# Heavy and light chain contacts on a viral glutaredoxin

The target is a glutaredoxin from Barbavirus barba19A, possibly one domain of a longer protein.

Target: MMKVELYSASFCSNCDTLKKIFNEINIDYDIIDIDAQPELTQQNRIRSLPTTIITTENIRLVEVGCKNKVFWLDLFKELIKE

The binder is an antibody Fv, a heavy and a light variable domain. Residues are numbered sequentially along each chain, not by an antibody scheme.

Starting Fv: VH: QVQLVQSGAEVKKPGSSVKVSCKASGGSVSTSIVSWVRQAPGQGLEWMGWIFAKFGFINYAQKFQGRVIITADESSNTAYMELNSLKSEDTAVYYCAKEITILQKVPSGLKKVKINIWGQGTMVTVSS VL: DIVLTQTPLSLPVSLGDQASISCRSSQSLLNDDGNNRLHWYLQKPGQSPKLLIYKGSNRLSGVPDRFSGSGSGTDFTLKISRVEAEDLGVYFCSQDTPDHPITFGAGTKLELK

Here is the predicted structure of the unmutated complex.
Amino acid sequence: MMKVELYSASFCSNCDTLKKIFNEINIDYDIIDIDAQPELTQQNRIRSLPTTIITTENIRLVEVGCKNKVFWLDLFKELIKE
Amino acid sequence: QVQLVQSGAEVKKPGSSVKVSCKASGGSVSTSIVSWVRQAPGQGLEWMGWIFAKFGFINYAQKFQGRVIITADESSNTAYMELNSLKSEDTAVYYCAKEITILQKVPSGLKKVKINIWGQGTMVTVSS
Amino acid sequence: DIVLTQTPLSLPVSLGDQASISCRSSQSLLNDDGNNRLHWYLQKPGQSPKLLIYKGSNRLSGVPDRFSGSGSGTDFTLKISRVEAEDLGVYFCSQDTPDHPITFGAGTKLELK
Repeated sequence: MMKVELYSASFCSNCDTLKKIFNEINIDYDIIDIDAQPELTQQNRIRSLPTTIITTENIRLVEVGCKNKVFWLDLFKELIKE
Repeated sequence: QVQLVQSGAEVKKPGSSVKVSCKASGGSVSTSIVSWVRQAPGQGLEWMGWIFAKFGFINYAQKFQGRVIITADESSNTAYMELNSLKSEDTAVYYCAKEITILQKVPSGLKKVKINIWGQGTMVTVSS
Repeated sequence: DIVLTQTPLSLPVSLGDQASISCRSSQSLLNDDGNNRLHWYLQKPGQSPKLLIYKGSNRLSGVPDRFSGSGSGTDFTLKISRVEAEDLGVYFCSQDTPDHPITFGAGTKLELK
């Protein structure tokens, strides 16, 4: 089972862009607000936004920034094969 | 059939660097995880890091952080591991291993299984 | 890091003997999907490691049925029911849980008495 966690904050335009991409590609993800979840943010060493943590049965990936829609489509397609 | 062929043995002096290549045939080096593992003479296996080149993910073992650089070149279908500031304890056989998906016959039919295939190994000797 | 402890480190046998190799993990390898992230490899002299058993007990196609894997969580066993000359070499357990570095046991050398 793939778990997708998007670390974000208010007034983060790249975060808003990434949320739009994830909604358009119709994947399930959790939004982690760094101000509401400061302990989790610190534990995962989040230093810039947006940051996406993807955990599968086989691997944990950390992507910093807002890659384009093609990147995310290709990545999730590859990870779902697992 | 996927195969991994590594570069030849090297003899290096302390303080120098080595760059080992791992060329894939029958599959892409960039579309799956490629790992680097070493084995000192008479010792066990030690993981160094991995790369998922298509998506730009790289992960290094803490022991090698700052000394190891793992890369891949899609056009030549070759992964590389560079180890800097060599010491005598870096004398080892260095392996690349690539994740592949195979179809395994089971009583219920065919099952997809992910396994690692390994290159033949590259002996790196560090001596003064 | 997850530590894998193999016993014995050296296992002298006669051909036809049963052999048993233990791998104990410092923490559970049982994943949320019900699979144990523990694998067994054989490394013959001068060769790279080759996978025998994946996810605790699943024999890879082409591996003889005299090899079997068992156990769950922290304790795992590889058994060879009748050792043949081609089985000699060093056996490693390995774990690959997603949020930890990959680690290996120190190996068990299966050798003739």

All structures here, and all effects on binding, come from a structure prediction model; nothing has been measured in a laboratory.

## The site

The modelled site joins a strand (Arg60 to Glu63), the loop before it (Thr56 to Ile59), a helical face (Phe71, Asp74, Leu75, Glu78, Leu79) and the chain end at Lys81 and Glu82. In the starting Fv, heavy Phe55 lies against the helical face, while heavy Phe57 bridges Leu61, Glu63 and Leu75. Heavy Ile33 and Trp50 cover Ile59, and heavy Lys114 rests on Glu82. The light chain sits over the loop: Asn31 and Arg37 hydrogen-bond there, Pro98 packs on it, and Asp33 lies close to Glu57, a like charge. This Fv is the first baseline.

## Heavy CDR-H3 and CDR-H1

The first mutation is heavy p.Lys114Leu, and its expected consequence for complex formation is a large loss. Lys114, in CDR-H3, rests on target Glu82; with leucine, the model no longer settles on a reliable arrangement of the complex. Leucine has no positive charge to offer an acidic neighbour, which may be the reason. The baseline stands.

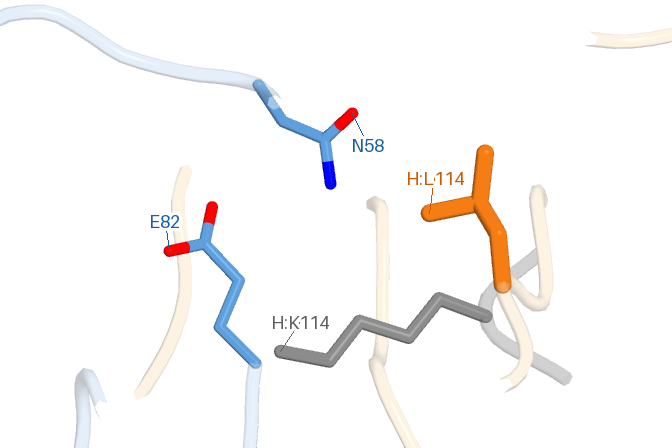
Heavy p.Lys114Leu, with the old side chain in gray, the new one in orange and target residues Asn58 and Glu82 in blue. Throughout, dashed lines are the polar contacts of just the one model drawn; the text goes by what most predictions agree on, which may be fewer bonds.

At the same position, heavy p.Lys114Tyr probably leaves the Fv binding the target much less tightly, according to the prediction. The contact with Glu82 again gives way to an unreliable placement. Tyrosine is large and can form hydrogen bonds, but it too lacks lysine's charge, so the same inference covers both mutants. The baseline is unchanged.

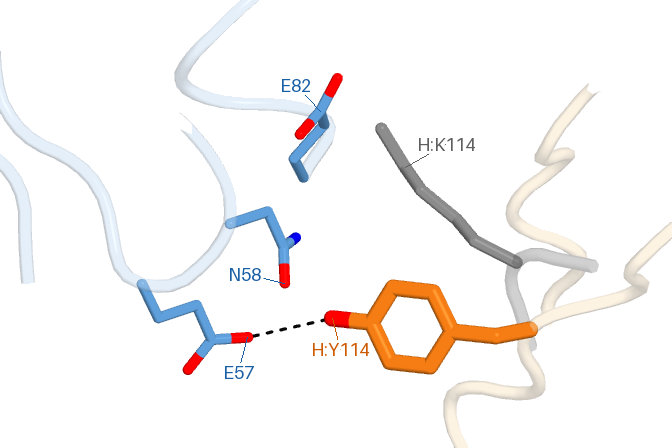
Heavy p.Lys114Tyr, shown with target residues Glu57, Asn58 and Glu82.

Heavy p.Ile33Val, in CDR-H1, is predicted to have a neutral influence on binding. Isoleucine packs on target Ile59, and valine does the same. The two side chains differ by one methylene group, and the shorter one apparently still suits this greasy contact. The mutation is not carried forward.

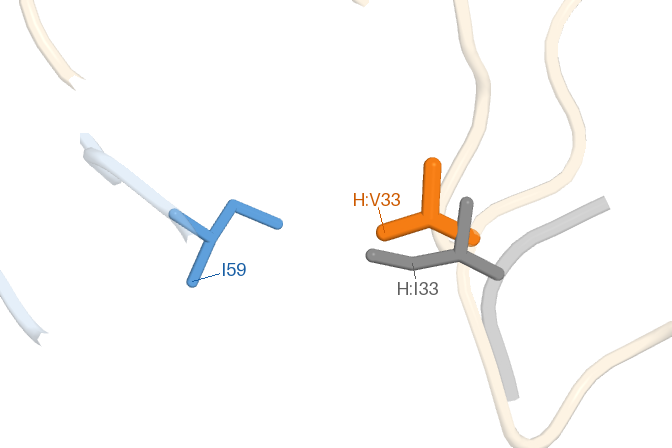
Heavy p.Ile33Val beside target residue Ile59.

For heavy p.Ile33Thr, the computed consequence is a large loss. Threonine is close to valine in size, yet the packing on Ile59 is no longer reliably modelled. Since valine is tolerated, the likelier problem is the polar hydroxyl facing a hydrophobic residue, not the reduced bulk. The baseline keeps Ile33.

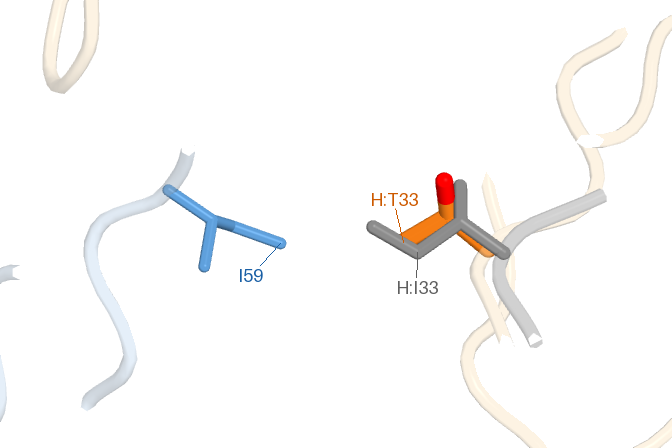
Heavy p.Ile33Thr, laid onto the earlier design's pose, with target residue Ile59.

## Heavy CDR-H2 along the helical face

Heavy p.Phe55Tyr probably leaves the Fv binding much less tightly, the model suggests. Phe55 packs on Phe71, Asp74, Leu75 and Glu78; the tyrosine mutant has no dependable placement. The ring is kept, so the added hydroxyl is the natural suspect, perhaps because this packed spot has little room for a polar group. The baseline remains as it was.

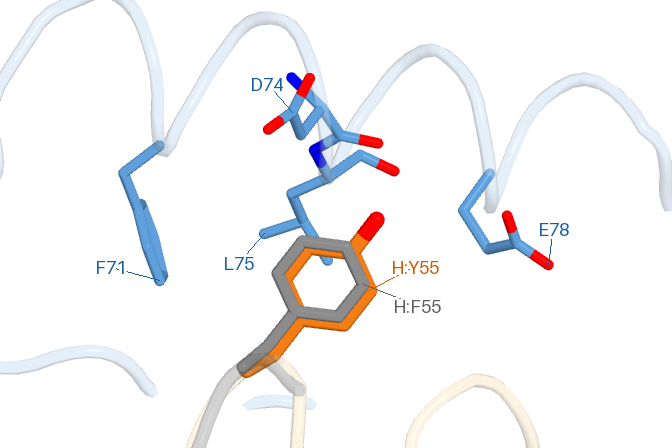
Heavy p.Phe55Tyr, laid onto the earlier design's pose, with target residues Phe71, Asp74, Leu75 and Glu78.

Next door, heavy p.Lys54Arg is predicted to be neutral for binding. Lysine only grazes Asp74, whereas arginine forms a salt bridge with Glu78. Both side chains are positive beside an acidic patch, which may be why they rank alike, though the contacts do not explain why the new salt bridge brings no benefit. Lys54 stays in the baseline.

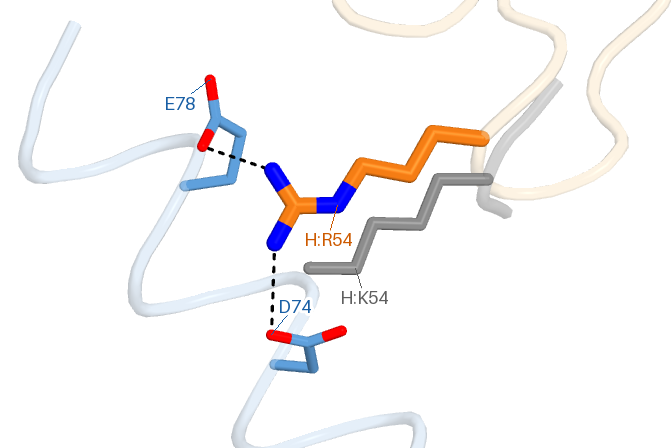
Heavy p.Lys54Arg, with target residues Asp74 and Glu78.

## The light chain over the Glu57 loop

Light p.Asp99Thr, in CDR-L3, has a large gain as its predicted consequence for complex formation. Aspartate makes only slight contact with target Arg60, despite the opposite charges; threonine packs on it. Elsewhere, heavy Phe57 now also packs on Phe71. Threonine's methyl group may rest more comfortably against the arginine, but these modest changes hardly account for so large an effect. The mutant becomes the new baseline.

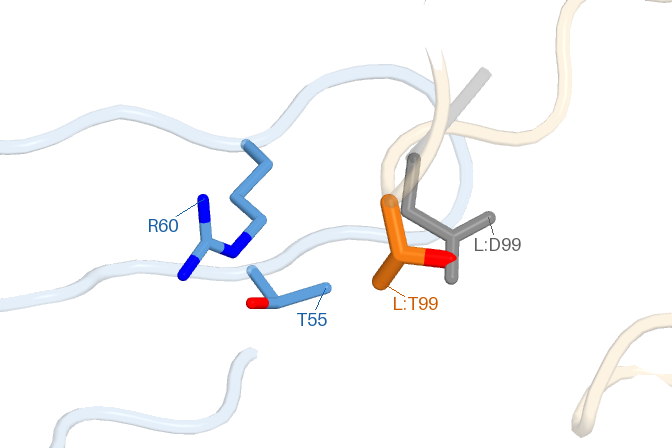
Light p.Asp99Thr, with target residues Thr55 and Arg60.

Added to that, light p.Asp96Asn probably leaves the Fv binding more tightly, by the model's estimate. Asp96 has no steady contact with the target, while Asn96 hydrogen-bonds to Asn58. Light Lys55 gains a salt bridge with Glu57 and Pro98 reaches Thr55, but the earlier hydrogen bonds of Asn31 and Arg37 disappear. Removing a negative charge near acidic Glu57 may help. This mutant is the baseline from here on.

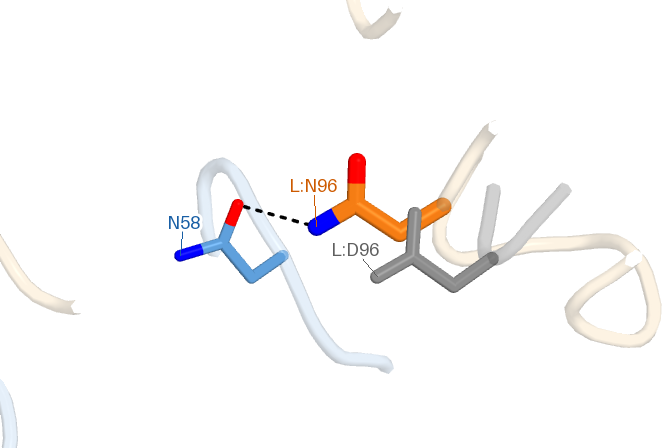
Light p.Asp96Asn, with target residue Asn58.

Light p.Arg37Ser, in CDR-L1, is expected neither to favor nor to disfavor binding. In the current baseline, Arg37 hydrogen-bonds to the backbone of Glu57; serine is short and merely brushes that residue. The hydrogen bond from Asn96 to Asn58 is lost too. That the ranking holds suggests that neither bond is decisive in the prediction. Arg37 is retained.

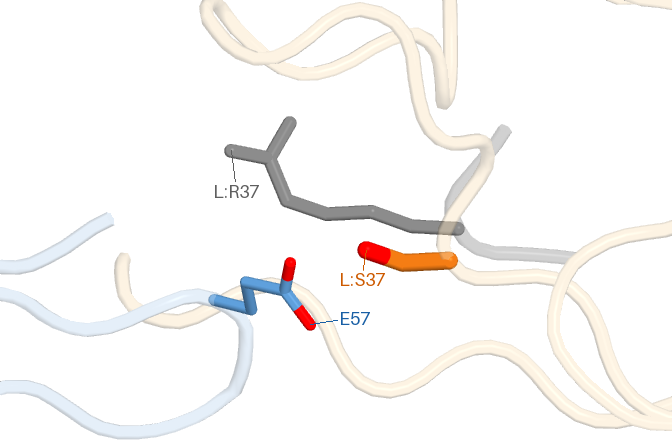
Light p.Arg37Ser, with target residue Glu57.

## Both chains, from the helices to the loop

Heavy p.Phe52Val, in CDR-H2, has a loss as its predicted consequence for complex formation. Phe52 lightly touches Leu75, Glu78 and Leu79; Val52 shifts to a slight contact with Ile59. Heavy Thr31 newly packs on Glu78, without making up the difference. Valine is smaller and has no aromatic ring, so it probably covers less of this surface. The baseline keeps Phe52.

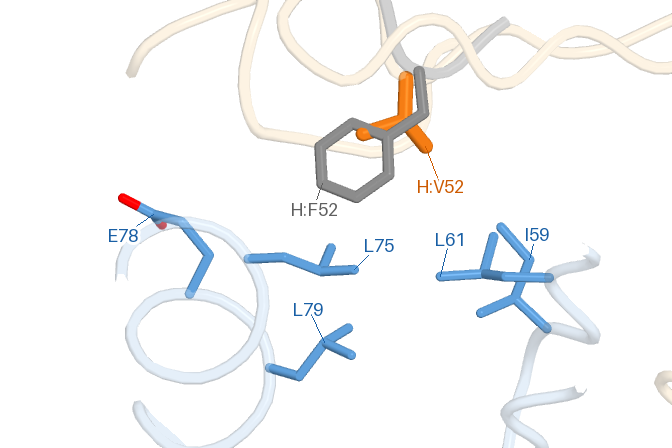
Heavy p.Phe52Val, with target residues Ile59, Leu61, Leu75, Glu78 and Leu79.

Light p.Asp33Asn probably leaves the Fv binding just as tightly, as far as the model can tell. It removes a negative charge close to Glu57, and Asn33 only grazes Met1. Light Asn31 and Asn35 gain hydrogen bonds to Glu57 and Pro98 packs on Arg60, while Asn96 loses its bond to Asn58. Gains and losses may offset each other; the contacts do not settle it. Asp33 stays.

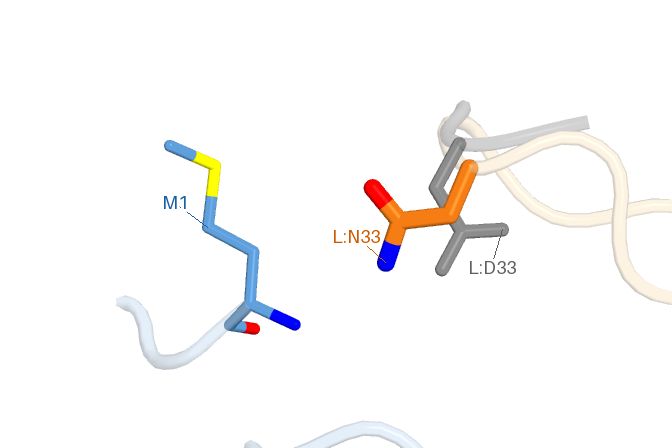
Light p.Asp33Asn, with target residue Met1.

Heavy p.Phe57Glu, in CDR-H2, is predicted to disfavor binding strongly. Phe57 packs on Leu61, Glu63 and Leu75, and with glutamate the model finds no trustworthy placement. A charged side chain is a poor partner for two leucines, and its negative charge is likely to be repelled by Glu63. The baseline is unaltered.

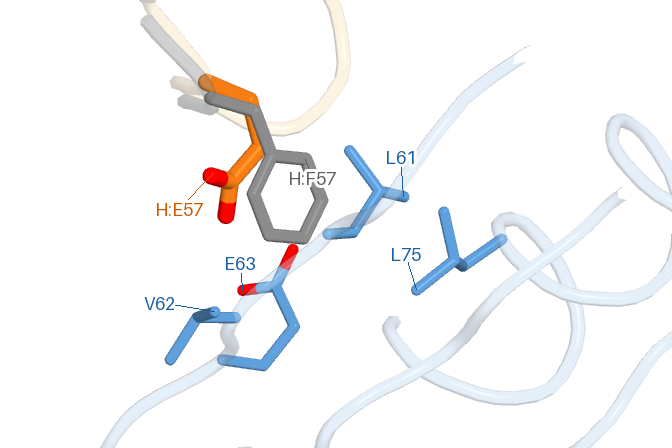
Heavy p.Phe57Glu, with target residues Leu61, Val62, Glu63 and Leu75.

Light p.Arg37Gln has a gain as its computed consequence for complex formation. Glutamine keeps the hydrogen bond to the backbone of Glu57 and also packs on that residue. Light Asp33 gains a hydrogen bond to the backbone of Met1, and Asn96 again loses its bond to Asn58. Glutamine may do better because it is polar and long enough to keep a contact that serine lets go, though arginine makes that bond as well. The mutant becomes the baseline.

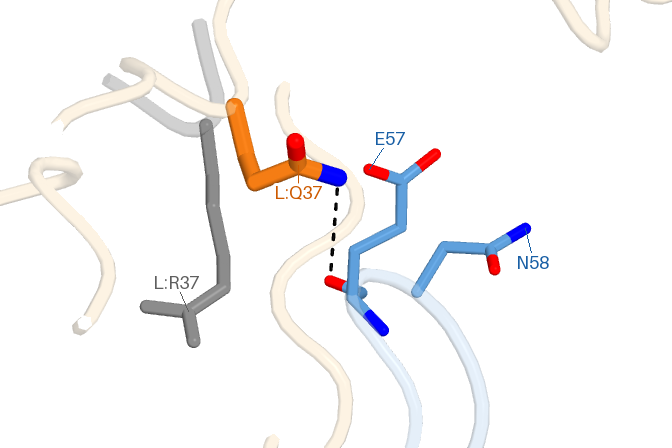
Light p.Arg37Gln, with target residues Glu57 and Asn58.

Heavy p.Phe55Leu probably leaves the Fv binding much less tightly, again by prediction. The packing on Phe71, Asp74, Leu75 and Glu78 gives way to an uncertain placement. Leucine is hydrophobic but has no ring, so grease alone seems insufficient here. Phe55 remains in the baseline.

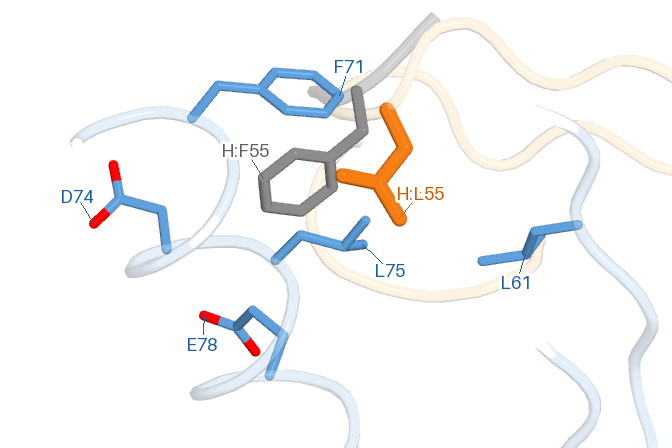
Heavy p.Phe55Leu, laid onto the earlier design's pose, with target residues Leu61, Phe71, Asp74, Leu75 and Glu78.

## Heavy CDR-H3 and light CDR-L3 at the rim

Heavy p.Lys112His is predicted to have a neutral influence on binding. Lys112 lightly touches Glu82, and histidine packs on it. Histidine can carry a positive charge, so it may remain compatible with an acidic neighbour, but the closer contact earns nothing visible. The baseline holds.

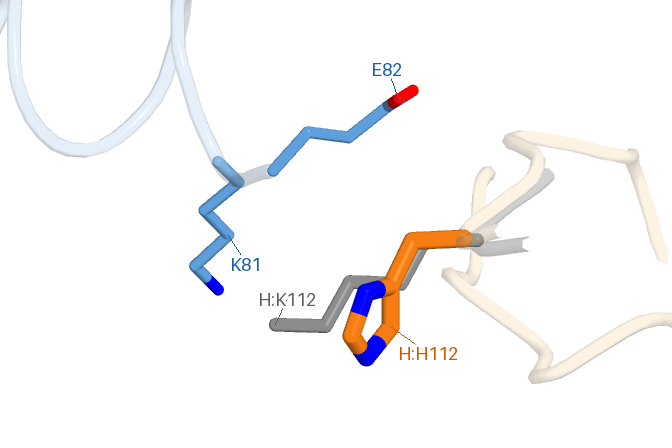
Heavy p.Lys112His, with target residues Lys81 and Glu82.

Light p.Thr99Tyr shows no difference in its expected consequence for complex formation. Thr99 now only skims Arg60, while tyrosine packs on both Thr55 and Arg60. The larger aromatic side chain fits, yet the contacts do not show why its added packing goes unrewarded. Thr99 is kept.

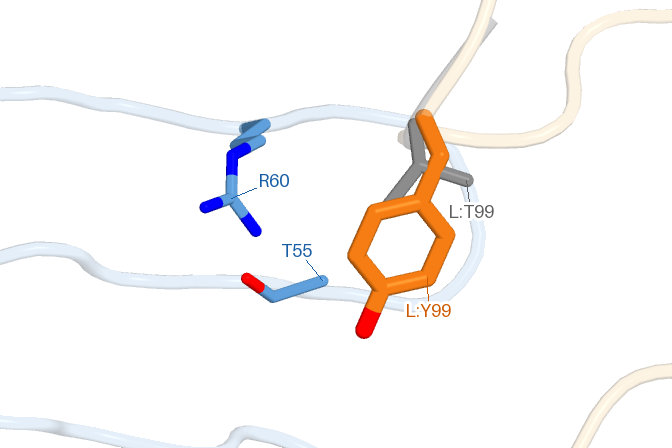
Light p.Thr99Tyr, with target residues Thr55 and Arg60.

Heavy p.Lys112Asp probably leaves the Fv binding much less tightly, in the model's view. The slight touch on Glu82 is replaced by no steady contact at all. Reversing the charge near Glu82 plausibly causes repulsion, which fits with histidine being tolerated here. The baseline does not change.

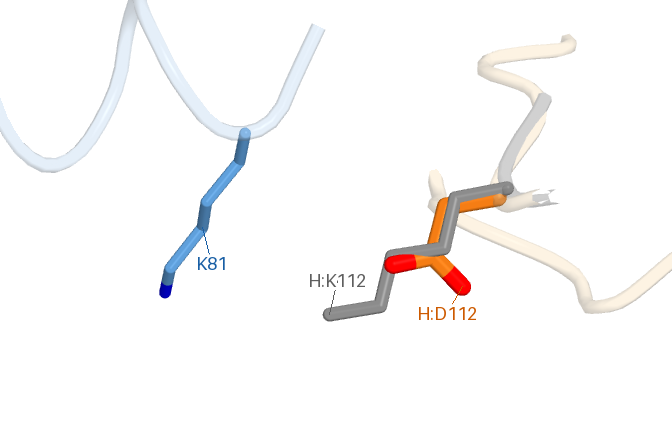
Heavy p.Lys112Asp, with target residue Lys81.

## The final Fv

The best design carries three light chain mutations, p.Asp99Thr, p.Asp96Asn and p.Arg37Gln, on an unchanged heavy chain. It is predicted to bind far better than the starting Fv.

Final Fv: VH: QVQLVQSGAEVKKPGSSVKVSCKASGGSVSTSIVSWVRQAPGQGLEWMGWIFAKFGFINYAQKFQGRVIITADESSNTAYMELNSLKSEDTAVYYCAKEITILQKVPSGLKKVKINIWGQGTMVTVSS VL: DIVLTQTPLSLPVSLGDQASISCRSSQSLLNDDGNNQLHWYLQKPGQSPKLLIYKGSNRLSGVPDRFSGSGSGTDFTLKISRVEAEDLGVYFCSQNTPTHPITFGAGTKLELK

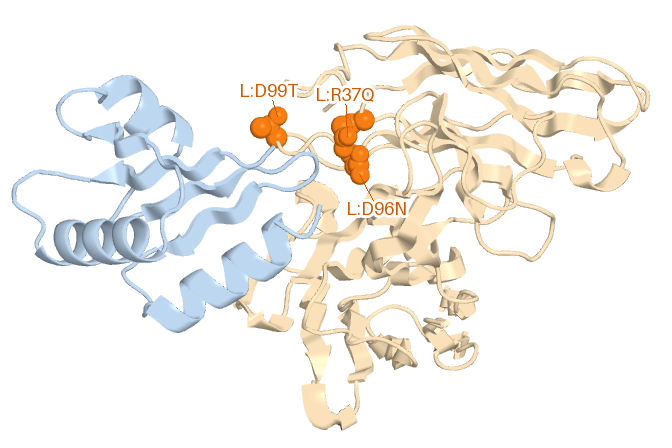
The whole final complex, target in pale blue and binder in pale orange, with the side chains that differ from the start as orange spheres.

## What this target wants from a binder

The predictions favor a hydrophobic, largely aromatic heavy chain core. Position 55 is the strictest: phenylalanine is preferred over both tyrosine and leucine against Phe71 and Leu75. Position 57 wants phenylalanine rather than glutamate beside Leu61, Leu75 and Glu63, and position 52 favors phenylalanine over valine. Opposite Ile59, heavy 33 accepts isoleucine or valine but not threonine.

Near Glu82, the predictions favor lysine at heavy 114 over leucine or tyrosine, and lysine or histidine at heavy 112 over aspartate. Heavy 54 accepts lysine or arginine near Asp74 and Glu78.

On the light chain, uncharged polar residues do well: threonine over aspartate at 99, with tyrosine equal to threonine; asparagine over aspartate at 96; and glutamine over arginine at 37, where serine only matches arginine. Less negative charge near Glu57 may be part of this, but p.Asp33Asn brings no gain, so it is no general rule. Nor does an extra hydrogen bond or salt bridge reliably improve the predicted ranking. Above all, the predictions advise against putting polar or acidic groups into the hydrophobic core, or acidic ones beside Glu82.